Scientist: The starting design is an 84-residue minibinder against L-dopachrome isomerase from Lentisphaerota.

Target sequence: MPLVKVETSVSCDAALKEKIIKALSRICAEETGKPERYVAVVFENDAMISFGGELCSGAWVEVRGIGGLDGKVNQKISHAVCTLLNKELGIATSNIYINFTNVAASDWGCNGTTFG

Starting design: HLTRAQIIRNAKAEIAQIKKDAEAEFAAIRKNYGRRIKKAKRDGDKKMVRQLTLNFKMMMEMAISVKPTKIRRTKIDAAELIAQ

How does it sit?

Colleague: All structures and outcomes here come from computation, with nothing measured experimentally. The binder's second helix supplies most of the interface. Its Met58, Met59 and Met62 cover a patch formed by target Met1, Pro35, Tyr38, Ile66 and Phe115, with charged residues nearby. From the first helix, Tyr33 and Arg36 reach the target's C-terminal loop.

Scientist: What happens with Glu61 to Asp and Met62 to Glu?

Colleague: Both are on the second helix. Glu61 forms a salt bridge with target Arg37 and hydrogen-bonds to Tyr38, while Met62 rests against target Met1, Pro35 and Tyr38. The design outperforms the start in silico and becomes the baseline. Asp61 keeps the same partners. Glu62 hydrogen-bonds to the backbone of target Met1 and pairs with Lys34. Those added polar contacts probably help, though the two mutations come together.

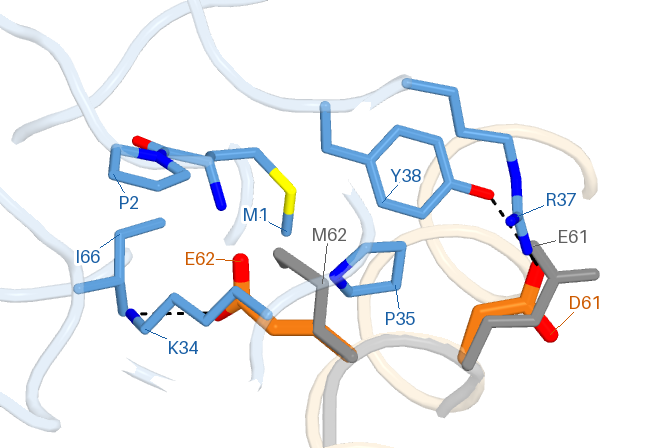
Binder Met62 to Glu and Glu61 to Asp, with old side chains gray, new ones orange, and target residues including Met1, Lys34, Arg37 and Tyr38 blue. The close-ups each come from a single predicted structure, whose polar contacts are dashed; the description keeps to bonds found in a majority of the models.

Scientist: And Thr69 to His with Asp77 to Glu?

Colleague: Farther along that helix, Thr69 touches target Gly33, and Asp77 pairs with target Lys72. This design ranks better, so both mutations join the baseline. His69 keeps the Gly33 contact and adds a hydrogen bond to the backbone of target Glu31, while Glu77 preserves the salt bridge. Histidine's longer reach is a plausible reason, but its effect isn't isolated.

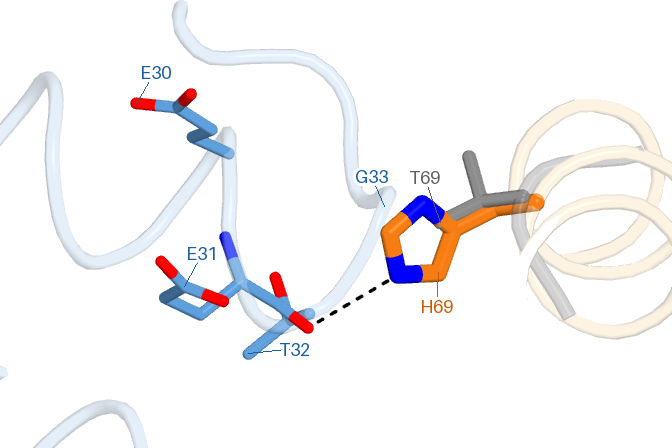
Binder Thr69 to His beside target Glu30, Glu31, Thr32 and Gly33.

Scientist: How about Asp61 to Tyr and His69 to Arg?

Colleague: Asp61 engages target Arg37 and Tyr38, and His69 bonds to the backbone of target Glu31. The result ranks far worse than the baseline. Tyr61 lies against target Pro35 and Tyr38 with no salt bridge or hydrogen bond. Arg69 bonds to the backbone of target Glu30 instead, and binder Ser65 loses its bond to target Gly33. Removing the acid opposite Arg37 is likely part of the cost.

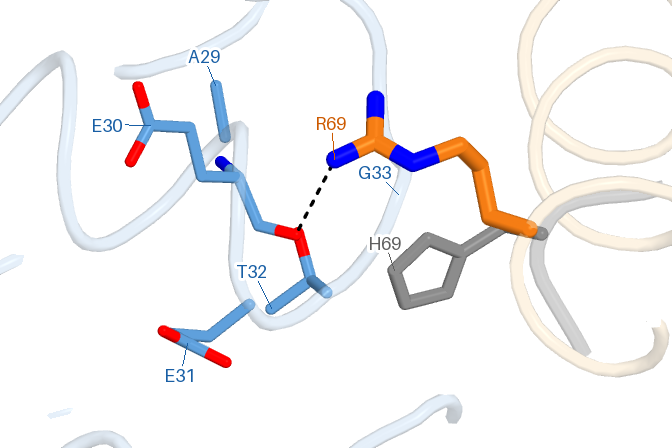
Binder His69 to Arg alongside target Ala29 through Gly33.

Scientist: What do Asn32 to Leu and Arg73 to Lys do?

Colleague: Asn32, on the first helix, grazes target Phe115 and Gly116. Arg73, on the second, pairs with target Glu31 in the starting design but only brushes target Val73 in the baseline. This design underperforms in silico. Leu32 settles against Gly116, and Lys73 forms a salt bridge with Glu31. Those apparent gains leave the decline unexplained.

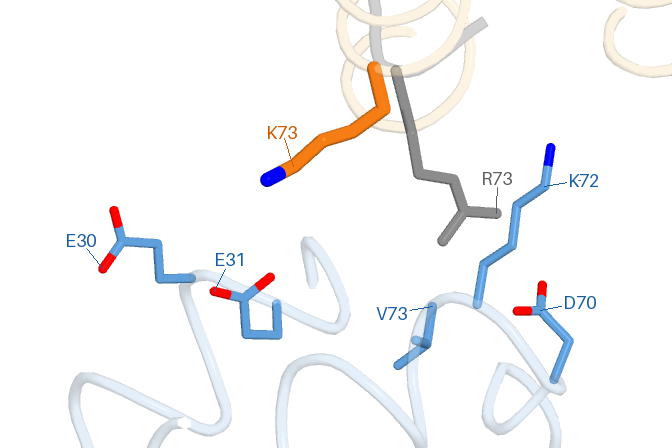
Binder Arg73 to Lys near target Glu31, Lys72 and Val73.

Scientist: And Ser65 to Tyr with Val66 to His?

Colleague: Ser65 hydrogen-bonds to the backbone of target Gly33 and touches Pro35, while Val66 leans on target Lys34 in the same loop. The design underperforms the baseline in silico by a wide margin. Tyr65 spreads over the loop but loses serine's bond. His66 bonds to the backbone of target Thr32, while binder His69 loses its bond to target Glu31. Larger side chains may disturb the close fit between helix and loop.

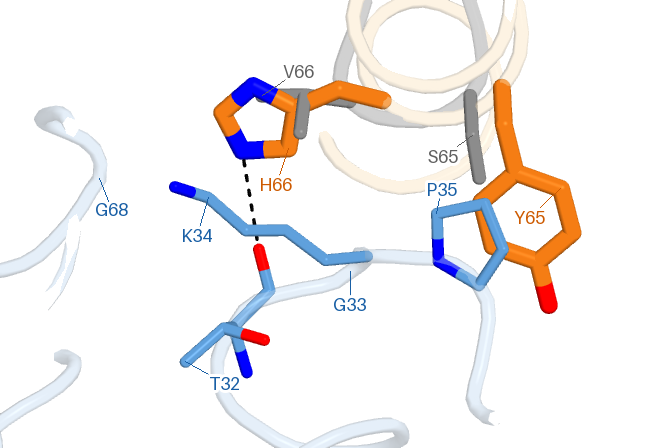
Binder Ser65 to Tyr and Val66 to His by target Thr32 through Pro35.

Scientist: What about Lys57 to Arg and Glu62 to Lys?

Colleague: Lys57, on the second helix, hardly reaches target Tyr38, whereas Glu62 engages target Met1, Lys34 and Pro35. This one ranks far worse. Arg57 stays peripheral. Lys62 finds the backbone of target Ile66 but gives up the Met1 bond and the salt bridge. Placing a positive charge against Lys34 is the likely problem.

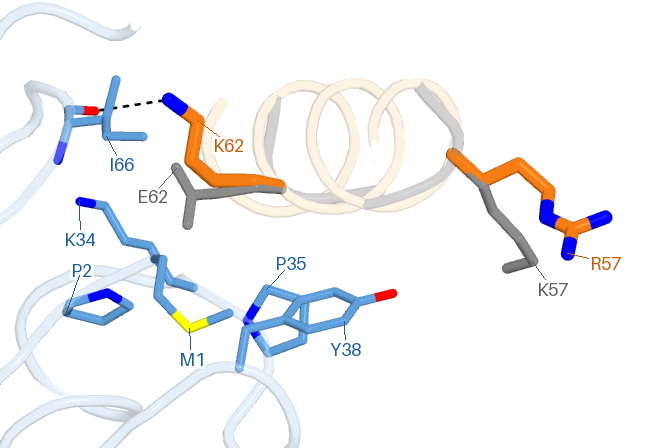
Binder Glu62 to Lys and Lys57 to Arg with target Met1, Lys34, Tyr38 and Ile66.

Scientist: Suppose Glu62 to Lys comes with Leu54 to Gly?

Colleague: Leu54, also on the second helix, just skims target Asn111, and Glu62 has its links to target Met1 and Lys34. The design ranks far worse than the baseline. It has no reliable predicted placement, so its contacts can't be described. The charge reversal is the shared suspect, and glycine may also weaken the helix.

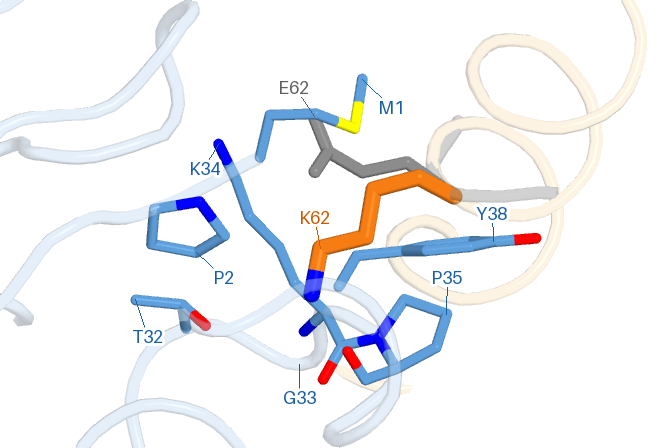
Binder Glu62 to Lys, overlaid on the baseline's pose, near target Met1, Lys34 and Pro35.

Scientist: How do Asn32 to Ser and Glu62 to Leu fare?

Colleague: Asn32 sits at the fringe of target Phe115 and Gly116, while Glu62 bridges target Met1 and Lys34. In silico, the design underperforms heavily. Ser32 makes little contact. Leu62 touches target Lys34 and Tyr38 without polar bonds. Binder Asn55 also loses its bond to target Cys110, and binder Met59 its contact with Met1. Together with the lysine designs, this suggests that position 62 needs the acid, beyond simply filling space.

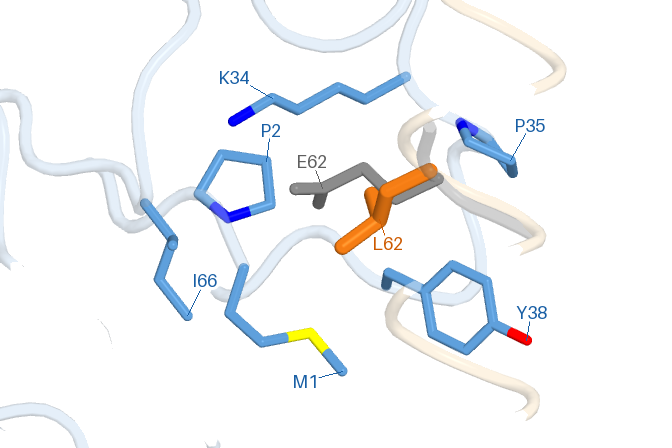
Binder Glu62 to Leu among target Met1, Lys34, Pro35 and Tyr38.

Scientist: What of Asp61 to Glu and Glu77 to Asp?

Colleague: These restore the starting residues where Asp61 meets target Arg37 and Tyr38, and Glu77 meets target Lys72. The ranking is about the same, and the baseline stays. Both acids keep their partners, so charge seems to matter more than length. That points toward Glu62 and His69 as the sources of the earlier gains.

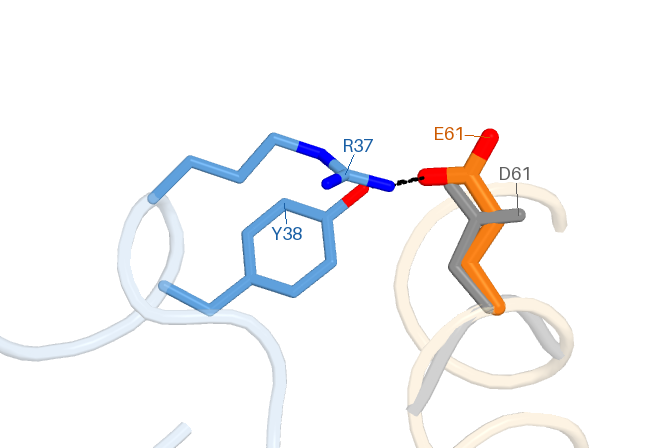
Binder Asp61 to Glu opposite target Arg37 and Tyr38.

Scientist: And Asn32 to His with Asn55 to Leu?

Colleague: Asn32 lightly touches the target's C-terminus. Asn55, on the second helix, bonds to the backbone of target Cys110 and rests on Phe115. The design comes out roughly level and isn't carried forward. His32 bonds to the backbone of target Gly116, and binder Arg36 to that of Phe115. Leu55 lies against target Cys110, Thr114 and Phe115. These additions may offset the lost Cys110 hydrogen bond.

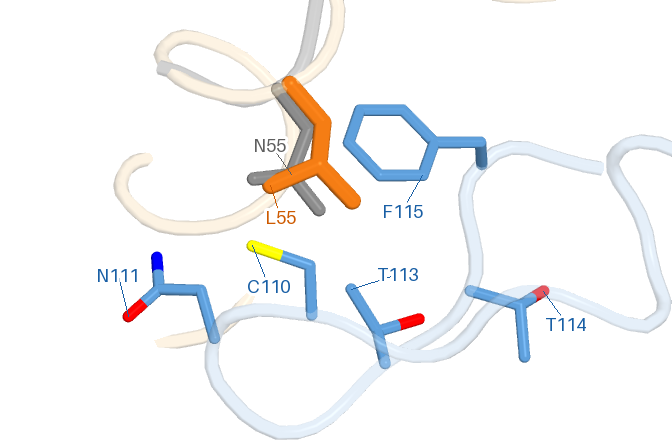
Binder Asn55 to Leu beside target Cys110, Thr114 and Phe115.

Scientist: What comes of Glu25 to Gln and Glu77 to Asp?

Colleague: Glu25, on the first helix, has no lasting contact with the target, and Glu77 pairs with target Lys72. The ranking is essentially unchanged, so the baseline stands. Gln25 finds no steady partner either, and Asp77 keeps the salt bridge, again suggesting that either acid serves.

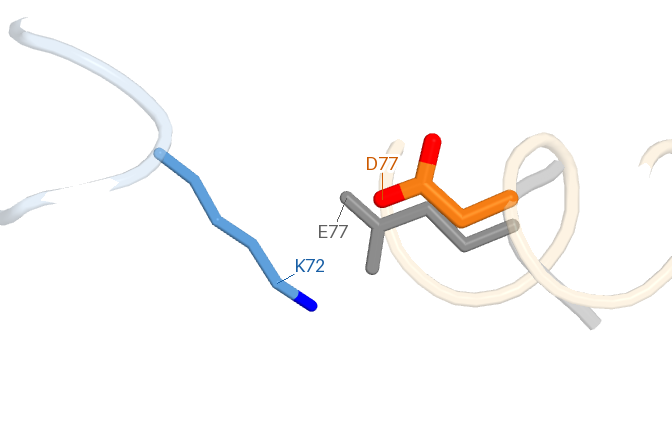
Binder Glu77 to Asp next to target Lys72.

Scientist: How about Asn32 to Ser and Leu52 to Phe?

Colleague: Both make only glancing contact, Asn32 with target Phe115 and Gly116, and Leu52, on the second helix, with target Thr113. This design ranks worse. Ser32 has no steady contact, and Phe52 gains none. Binder Tyr33 stops resting on Phe115, and binder Arg36 loses its bonds to target Thr113 and Thr114. The bulkier ring may unsettle its neighbors, though serine could contribute.

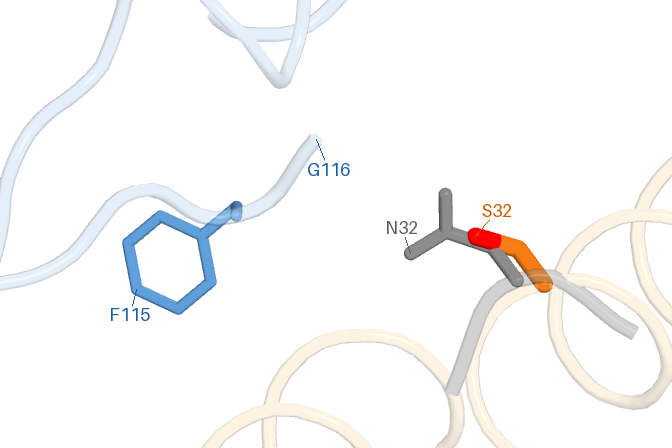
Binder Asn32 to Ser near target Phe115 and Gly116.

Scientist: And Ser65 to Phe with Arg73 to Lys?

Colleague: Ser65 bonds to the backbone of target Gly33, while Arg73 scarcely meets target Val73. The pair underperforms the baseline in silico. Phe65 covers target Gly33 and Pro35 without that bond. Binder His69 loses its bond to target Glu31, and binder Met59 its contact with target Met1. Lys73 pairs with Glu31 but approaches the target's positive Lys76. Each mutation echoes an earlier setback, so either could be responsible.

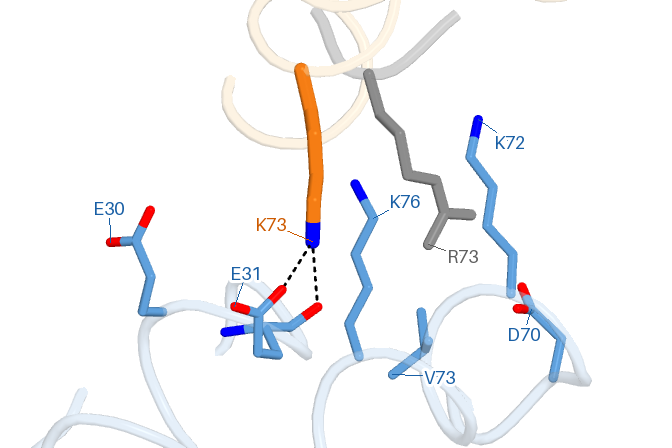
Binder Arg73 to Lys with target Glu31, Val73 and Lys76.

Scientist: What happens with Asn32 to Gln and Arg36 to Tyr?

Colleague: Asn32 borders the target's C-terminal loop, where Arg36 hydrogen-bonds to target Thr113 and the backbones of Thr114 and Gly116. The design ranks worse. Gln32 remains marginal, and Tyr36 engages only Gly116. Binder Tyr33 loses its packing against target Phe115, and binder Asn55 its bond to target Cys110. A tyrosine hydroxyl probably can't replace arginine's spread of hydrogen-bond donors.

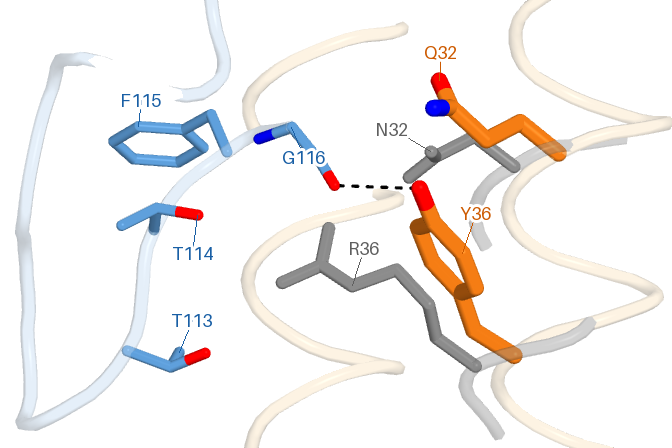
Binder Arg36 to Tyr and Asn32 to Gln along target Thr113 through Gly116.

Scientist: And if Arg36 to Tyr accompanies Asp61 to Gly?

Colleague: Arg36 holds that same loop, and Asp61 holds target Arg37 and Tyr38. This combination ranks far worse than the baseline. Tyr36 again reaches only target Gly116, while Gly61 loses the salt bridge and hydrogen bond. Binder Met48 leaves target Thr113, and binder Asn55 loses its bond to target Cys110. Disrupting two separate anchors likely explains the larger drop.

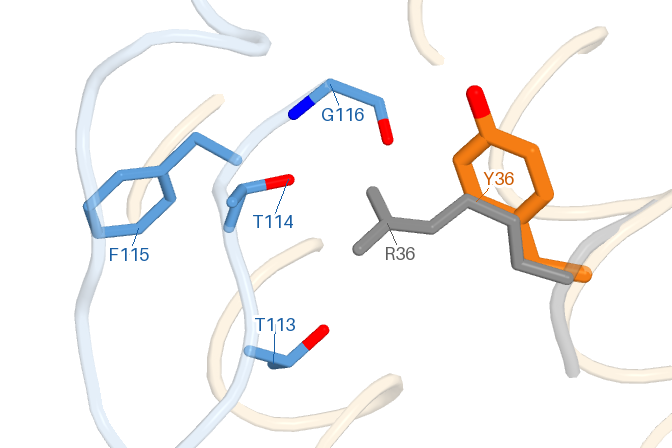
Binder Arg36 to Tyr beside target Thr113, Thr114, Phe115 and Gly116.

Scientist: What about Tyr33 to Phe and Arg73 to Gln?

Colleague: Tyr33 lies against target Phe115 and bonds to its backbone, while Arg73 grazes target Val73. The design outperforms the baseline in silico, and both mutations are kept. Phe33 retains the packing without the hydrogen bond, and Gln73 bonds to target Lys76. Binder Arg36 and Asn55 gain bonds to target Thr114, and binder Leu52 closes onto target Thr113. A neutral amide may suit Lys76 better than arginine or lysine does, and dropping the hydroxyl may let the loop settle. Neither mutation can be credited alone.

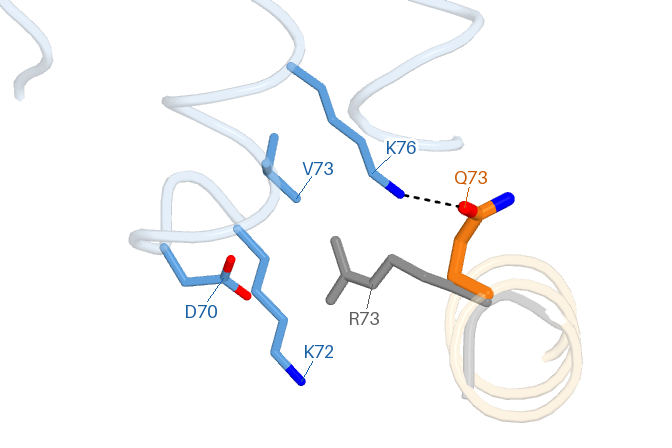
Binder Arg73 to Gln near target Asp70, Lys72, Val73 and Lys76.

Scientist: Which design is best overall?

Colleague: That one, which ranks far better than the start and has a confidently predicted interface. It carries Tyr33 to Phe, Glu61 to Asp, Met62 to Glu, Thr69 to His, Arg73 to Gln and Asp77 to Glu.

Final design: HLTRAQIIRNAKAEIAQIKKDAEAEFAAIRKNFGRRIKKAKRDGDKKMVRQLTLNFKMMMDEAISVKPHKIRQTKIEAAELIAQ

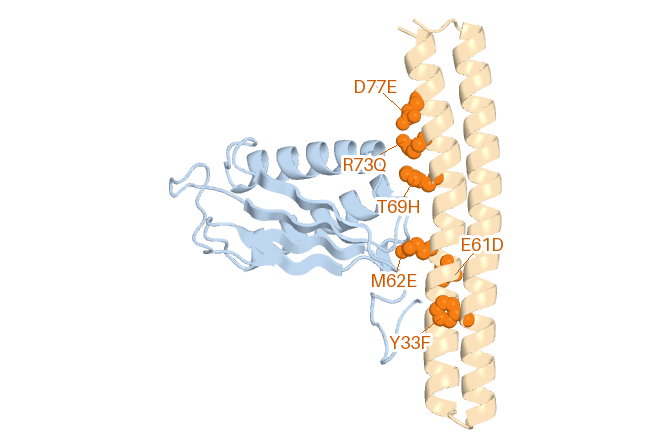
The whole final complex, with the target pale blue, the binder pale orange, and side chains that differ from the start as orange spheres.

Scientist: So what does this target want from a binder?

Colleague: The predictions favor acids facing its positive residues: glutamate at binder position 62 for target Lys34 and the Met1 backbone, and either acid at 61 and 77 for target Arg37 and Lys72. Binder Met58 and Met59 supply the nonpolar center, though no design varies them. Along target Glu31 through Pro35, the favored binder residues are a small Ser65, a compact Val66 and a hydrogen-bonding His69, with neutral Gln73 farther along. At the target's C-terminal loop, they are Arg36 for hydrogen bonds and an aromatic ring at 33, while position 55 appears to accept asparagine or leucine.

Judging from these paired mutations, the changes to avoid are lysine or leucine at 62, loss of the acid at 61, large rings at 65, tyrosine at 36, and probably lysine at 73.